# Tracing replacements in a minibinder against a DUF5666 protein

The target is a DUF5666 domain-containing protein from an unclassified Aureimonas.

Target sequence: MTTPSQIDVSTLREGDVVTVRGKIIEMGKAGPLVSIDTLNPDPSGAFHHSRLDIVSVEPHPLKVGDRVLRGTSEVNIRAIAGEWAWTTWPNSESGAVSRLSDLVRA

Starting binder sequence: SSFRFRSLSEEERREEIKSAVFAVLTRYLTSAEQFEKVPRILSGFLEGEVVSVRELIERLREAEKTADPEIRKILRLMIEELSRMLSQ

Backbone model:
């Protein structure tokens, strides 16, 4: 079975860790040189996602400050303790305890 | 021998108690400050320590002795709710 990774880049968020596929382009004196830029074998600096072969994503853990969905409601994470979070409605001090497992990134 | 109904496993009982605690917290906590203080009292239990509902109530009563008035009120409400579980 040959199933290429299909990453929906619209779901990526700042802080996510991605795995990219590289190509060995040369065996250098100190070992292989690897290109991760699918369009330019001489990579430099940060790369736009369209130049990378992203094969997997590790979403960042939920953290204080994240905007998330609890069911259909947007809420903000204000504090985390173990498996629970204090979550508030936008622009409000009103809130409730939520399980982290019930929250989805917005 | 055993009772006529199925006994809960240790993991199932712990999850049942956690669900009841979560329900109490969602009903009675009203602020981030309360949230930051109350789970600390429960931390050993939340991290997998085997605790009966009676033991949890006793820990809440002990914590009540040193809690400030706002937290003490919340702890008493939690004790009342968990005590209702014992009557089931």
């Amino acid at each position: 079975m040959t199933t290429p990774s299909q990453i929906d880049v619209s779901t990526l968020r700042e802080g996510d860790v991605v795995t990219v596929r590289g190509k060995i382009i040369e065996m250098g004196k100190a070992g292989p040189l690897v290109s991760i830029d699918t369009l330019n074998p001489d990579p430099s600096g940060a790369f736009h996602h369209s130049r990378l072969d992203i094969v997997s994503v590790e979403p960042h853990p939920l953290k204080v400050g994240d905007r998330v969905l609890r069911g259909t409601s947007e809420v903000n994470i204000r504090a985390i303790a173990g498996e629970w979070a204090w979550t508030t409605w936008p622009n409000s001090e009103s809130g409730a305890v939520s399980r982290l497992s019930d929250l989805v990134r917005a | 021998s055993s009772f006529r109904f199925r006994s809960l496993s240790e993991e199932e009982r712990r999850e049942e108690i956690k669900s009841a605690v979560f329900a109490v917290l969602t009903r009675y906590l009203t602020s981030a400050e309360q949230f930051e203080k109350v789970p600390r009292i429960l931390s050993g239990f939340l991290e997998g320590e085997v605790v009966s509902v009676r033991e949890l109530i006793e820990r809440l009563r002990e914590a009540e002795k040193t809690a400030d008035p706002e937290i003490r009120k919340i702890l008493r409400l939690m004790i009342e709710e968990l005590s209702r579980m014992l009557s089931q």

All structures and binding effects described here come from computation, and none has been measured.

## F to M at position 22, L to V at position 25

The starting binder is the first template, the design a mutant must beat. What happens when two hydrophobic side chains in its first helix become smaller?

Result: The mutant ranks lower. In the template, F22 lies against target W84, V97, S98 and R99, and L25 touches W84 and V97. The mutant cannot be placed reliably on the target. Thinner coverage of this patch may be responsible, though the two effects cannot be separated.

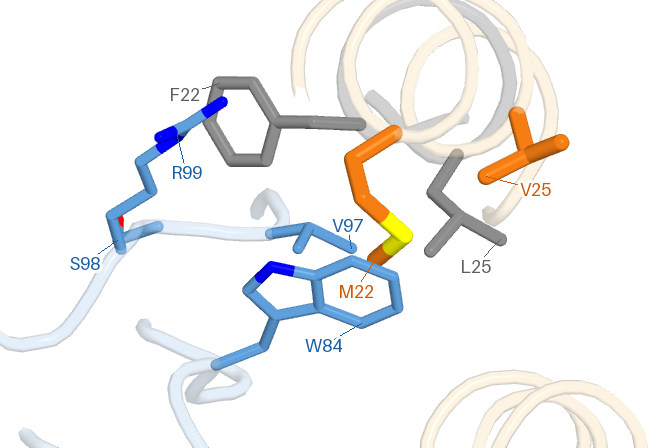
F to M at 22 and L to V at 25, overlaid on the template's pose near target W84, V97, S98 and R99, with old side chains gray, new ones orange and target residues blue. Each close-up shows one of several predicted models, with close polar atoms joined by dashes; the text follows the consensus of the predictions, so the two can differ.

## F to V at position 35

Can a small, branched side chain stand in for an aromatic ring in the binder's second helix?

Result: The replacement is predicted to be deleterious. F35 spans target A79, I80, A81, W84, A85, W86 and V97, a largely nonpolar stretch of strand surface. Valine gives no trustworthy bound structure, probably because it is too short to cover that area.

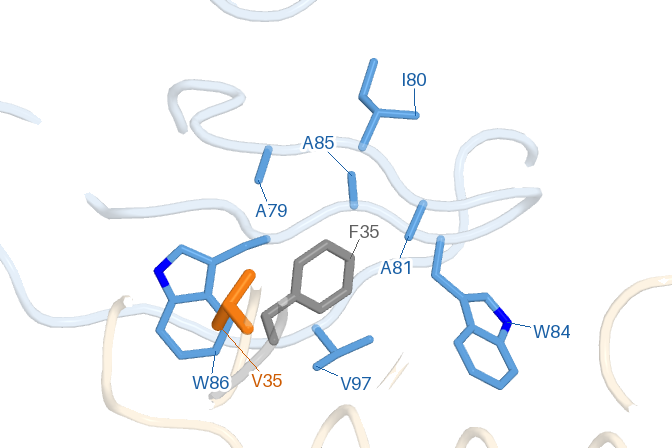
F to V at 35, overlaid on the template's pose beside target A79 to A81, W84 to W86 and V97.

## F to Y at position 22, A to V at position 32

How does the binder fare with an added hydroxyl in helix 1 and a bulkier side chain in helix 2?

Result: The pair is predicted to be neutral. Y22 keeps the contacts of F22 and adds a hydrogen bond to target R70, while V32 rests against target W86 as alanine does. The extra bond brings no evident gain, perhaps because water serves these polar groups equally well. The template stays.

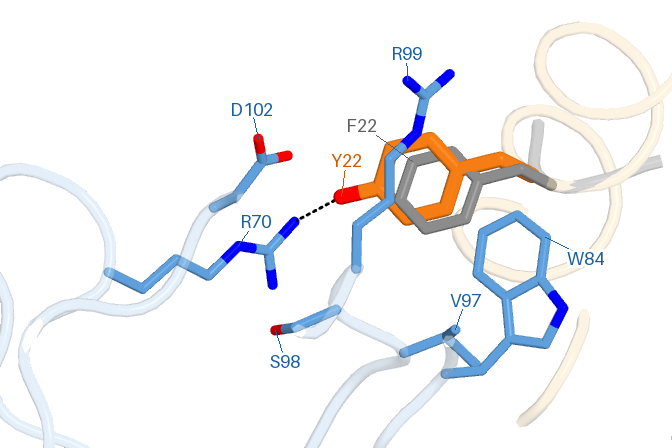
F to Y at 22, with target R70, W84, V97, S98, R99 and D102.

## K to R at position 18

Does it matter which positively charged residue occupies this site in helix 1?

Result: The mutant ranks about level with the template, which is kept. Arginine preserves the salt bridge that lysine makes with target E83, and another appears between binder E15 and target R99. Exposed charge pairs often contribute little, which could explain the tie.

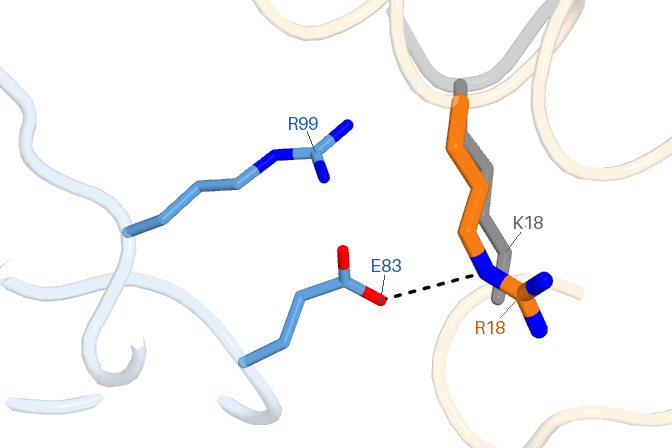
K to R at 18, with target E83 and R99.

## E to L at position 36

What follows from exchanging an acidic side chain in helix 2 for a hydrophobic one?

Result: The replacement is predicted to be beneficial, and the mutant becomes the template. E36 only grazes target A79, whereas L36 settles against it. Alanine offers a carboxylate no partner, so leucine is plausibly the better match. The gain comes even though binder S19 loses its hydrogen bond to target R99, and binder L25 and L42 lose contact with target V97 and W84, respectively.

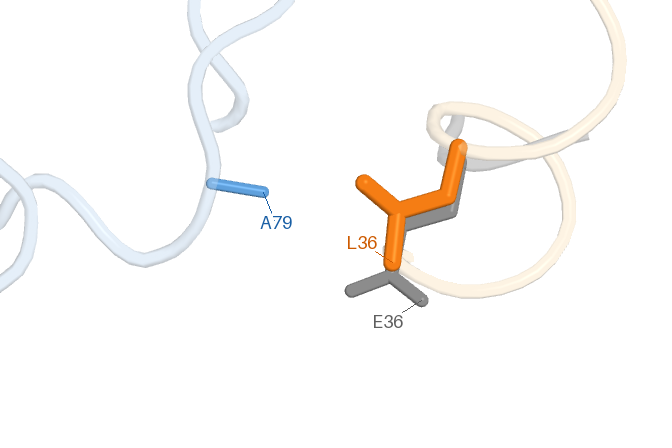
E to L at 36, with target A79.

## F to W at position 22, F to H at position 35

Can other aromatic rings take over from a phenylalanine in each of the first two helices?

Result: This mutant ranks much lower. No dependable binding arrangement emerges to replace the contacts of F22 and F35 around target W84 and V97. Tryptophan may be too bulky, or histidine too polar, but the pair does not reveal which.

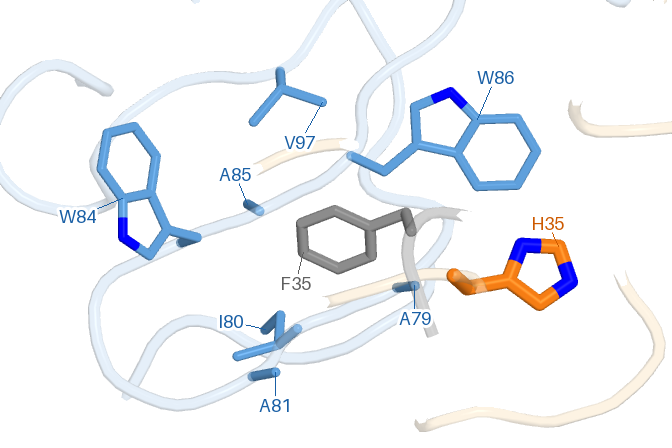
F to H at 35, with target A79 to A81, W84 to W86 and V97.

## P to M at position 39

What does a long, flexible side chain do in place of a proline within helix 2?

Result: The mutant ranks higher and takes over as the template, keeping L36. P39 touches target A81, while M39 reaches both A81 and W84. The wider nonpolar contact probably helps, and removing proline may also steady the helix.

Helix 1 adjusts too. Binder L25 regains target V97 and binder T26 meets target A96, while binder V21 leaves W84. Binder K18 gives up its salt bridge to target E83 and sits near the like-charged R99, so that bridge appears dispensable.

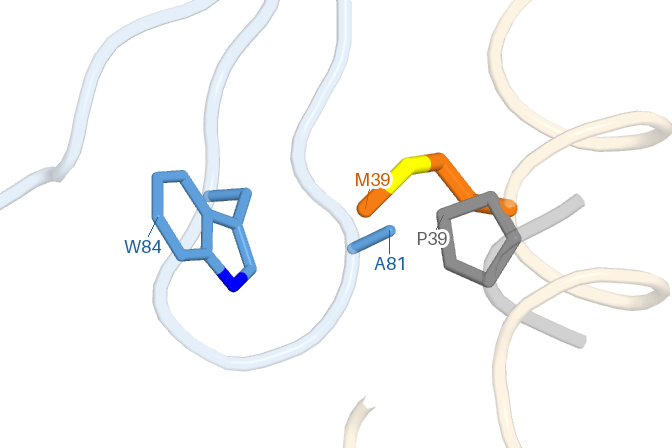
P to M at 39, with target A81 and W84.

## T to E at position 26, L to F at position 29

How does the binder respond to an acid in helix 1 together with a ring in the following loop?

Result: The pair is predicted to be strongly deleterious. T26 lies against target A96 and hydrogen-bonds to the backbone of V97, but E26 merely brushes target R70. L29 rests on target W86, whereas F29 only skims W86 and G95. Both larger side chains seem to fit poorly, though either could drive the loss. Binder K18 returns to target E83 and leaves R99 without rescuing the mutant.

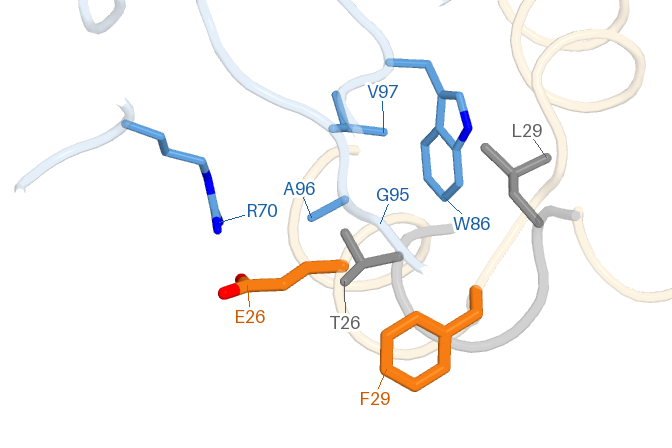
T to E at 26 and L to F at 29, with target R70, W86, G95, A96 and V97.

## F to R at position 35

Can a long, positively charged side chain serve at this helix 2 position?

Result: The mutant falls far down the ranking, and its placement on the target is uncertain. The patch beneath F35, including target A79, A81 and W86, has no acidic side chain. Arginine would probably have to shed water there with little compensation.

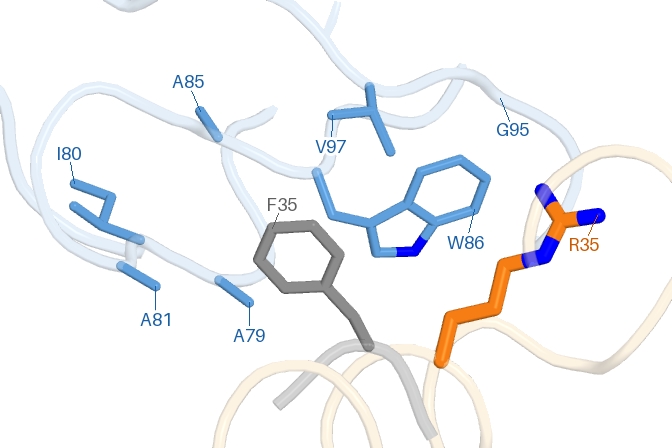
F to R at 35, with target A79 to A81, A85, W86, G95 and V97.

## F to Y at position 35

What if the same ring stays and simply gains a hydroxyl?

Result: A strongly deleterious effect is predicted. The broad contact of F35 gives way to a complex that cannot be modelled with confidence. The site may lack room or a partner for the hydroxyl. Position 22 accepts this same replacement in an earlier mutant, so tolerance evidently depends on the surroundings.

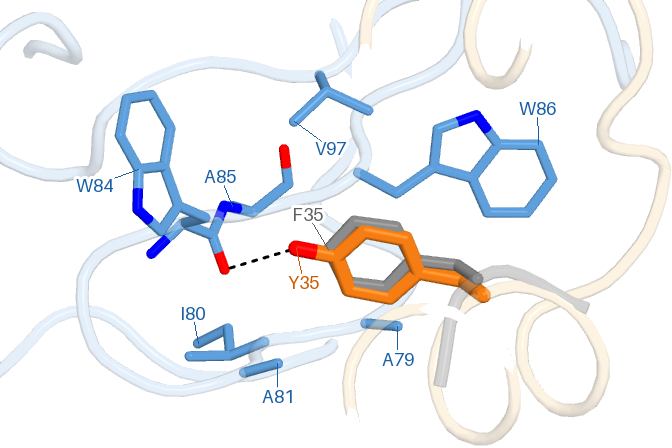
F to Y at 35, with target A79 to A81, W84 to W86 and V97.

## E to D at position 15

What is the effect of shortening an acidic side chain in helix 1?

Result: The replacement is predicted to be neutral and is not carried forward. In the current template, E15 forms a salt bridge with target R99, while the shorter D15 makes no lasting contact with the target. This charge pair therefore seems to add little.

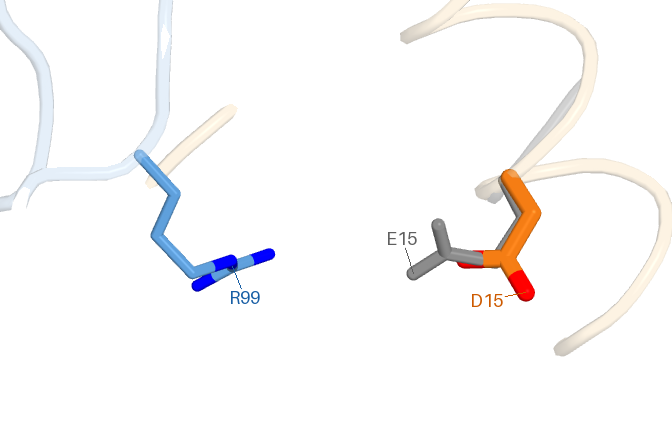
E to D at 15, with target R99.

## A to S at position 32, F to L at position 35

How does helix 2 fare with a small polar residue and a nonaromatic hydrophobic one?

Result: The mutant ranks well below the template. A32 lightly touches target R78, A79 and W86, next to the patch covered by F35, but the mutant has no reliable bound position. Leucine may be unable to mimic a flat ring, although serine could share the blame.

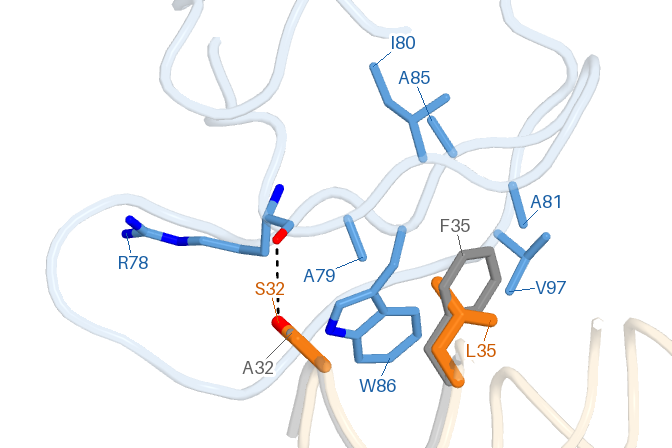
A to S at 32 and F to L at 35, with target R78 to A81, A85, W86 and V97.

## F to N at position 35

Does a compact, uncharged amide suit this site in helix 2?

Result: Asparagine is predicted to be highly deleterious. How the mutant would sit on the target is unresolved. Being smaller and more polar than phenylalanine, asparagine is probably a poor cover for the surface around target W84, W86 and V97.

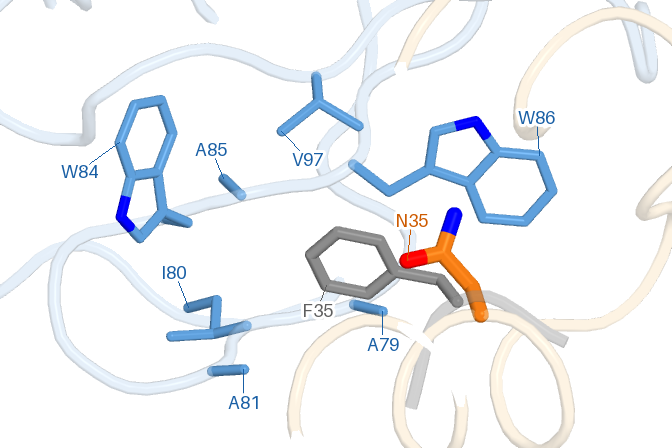
F to N at 35, with target A79 to A81, W84 to W86 and V97.

## T to Y at position 26, F to W at position 35

What happens when helices 1 and 2 each receive a larger, aromatic side chain?

Result: The mutant ranks far lower. No credible complex is obtained, so neither the bond from T26 to the target V97 backbone nor the nonpolar contacts of F35 can be traced to the new residues. Crowding at either site is a reasonable guess.

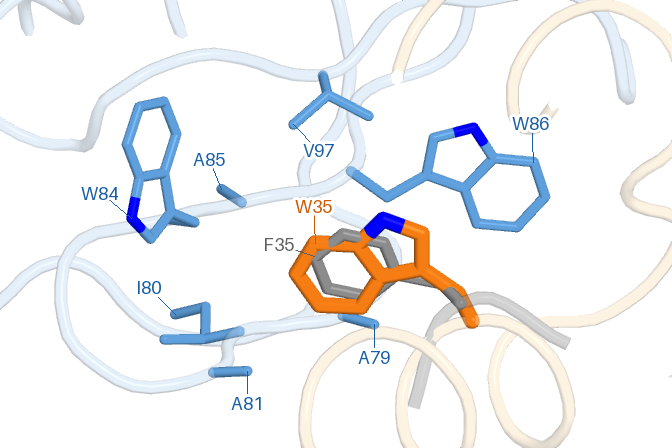
F to W at 35, with target A79 to A81, W84 to W86 and V97.

## M to I at position 78

Does a branched hydrophobic residue in the binder's fourth helix make a difference?

Result: The ranking is essentially unchanged, and the template is retained. Neither M78 nor I78 consistently touches the target, which fits a conservative replacement outside the interface.

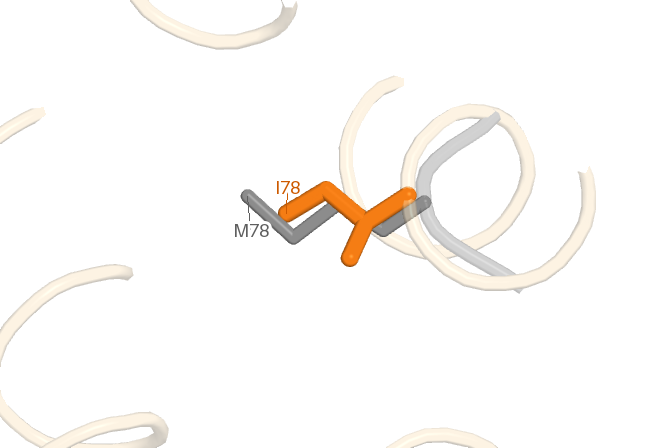
M to I at 78, with no target residue near enough to show.

## L to Y at position 25

How does an aromatic side chain compare with leucine at this point in helix 1?

Result: The replacement is predicted to be deleterious. Y25 still meets target V97, as L25 does, but neighboring binder T26 loses its hydrogen bond to the V97 backbone. The ring may nudge the helix out of position, suggesting that a side chain can keep its own contact while spoiling another.

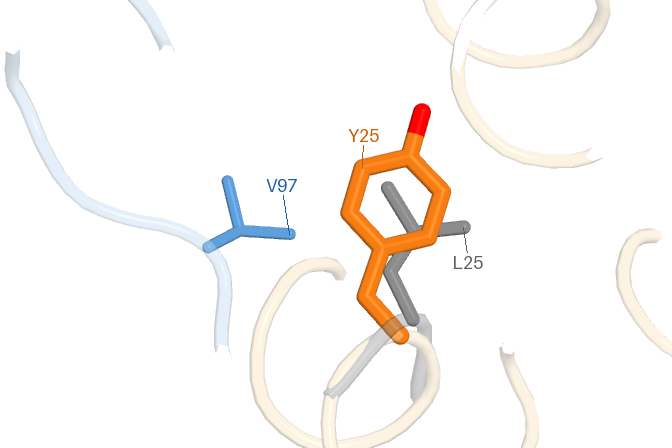
L to Y at 25, with target V97.

## T to D at position 26, A to P at position 32

What comes of a short acid in helix 1 combined with a proline near the start of helix 2?

Result: The pair is predicted to be strongly beneficial, and this mutant becomes the template. D26 keeps threonine's contact with target A96 and its hydrogen bond to the V97 backbone. P32 sits firmly against target R78 and W86, which alanine only grazes.

Proline is often comfortable in a helix's first turn, and its ring can nestle against tryptophan. Aspartate may be the right length for a backbone bond that the longer glutamate misses. Neither replacement is tested alone, so the credit belongs to the pair.

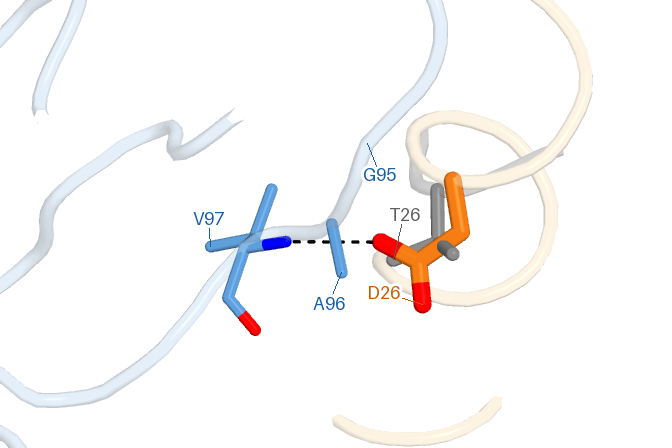
T to D at 26, with target G95, A96 and V97.

## E to R at position 49, D to P at position 68

What do a charge reversal and a new proline do in the binder's loops?

Result: Together they are predicted to be neutral, so the template stands. Neither position makes a persistent target contact before or after, which probably explains the lack of effect.

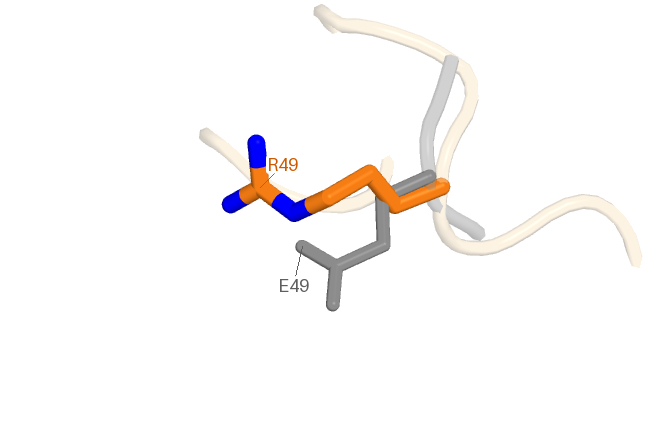
E to R at 49, with no target residue near enough to show.

## The best design and what the target favors

The best design carries T to D at position 26, A to P at position 32, E to L at position 36 and P to M at position 39. It ranks far higher than the starting binder, and its interface is predicted with confidence.

Final binder sequence: SSFRFRSLSEEERREEIKSAVFAVLDRYLTSPEQFLKVMRILSGFLEGEVVSVRELIERLREAEKTADPEIRKILRLMIEELSRMLSQ

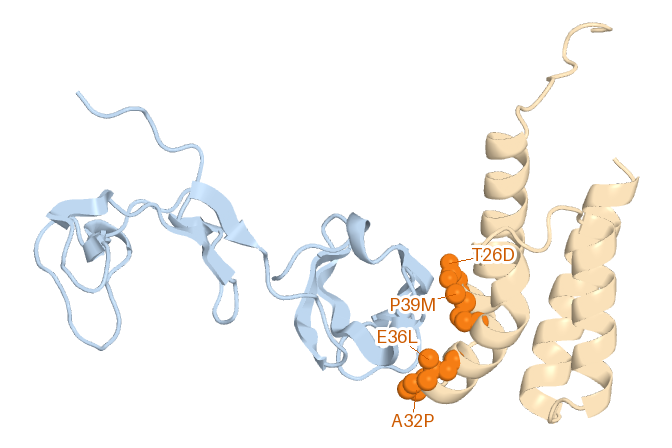
The final complex, with the target pale blue, the binder pale orange and side chains that differ from the start as orange spheres.

The predictions favor a close nonpolar fit over the target's strands, around A79, A81, W84, W86 and V97. Binder F35 is central: valine, arginine, tyrosine and asparagine each rank lower alone, as do paired mutants containing histidine, leucine or tryptophan. Beside it, hydrophobic L36 and M39 are favored for covering target A79, A81 and W84.

In helix 1, position 22 suits phenylalanine or tyrosine against target W84 and V97, and position 25 suits leucine. The favored combination also has a short hydrogen-bonding residue, D26, at the target V97 backbone, with L29 and P32 against target W86.

The predictions argue against replacing F35 or putting tyrosine at position 25 and, less certainly because those replacements come in pairs, against larger side chains at 26 and 29. Adjusting salt bridges at 15 and 18, or residues away from the interface, offers little expected gain.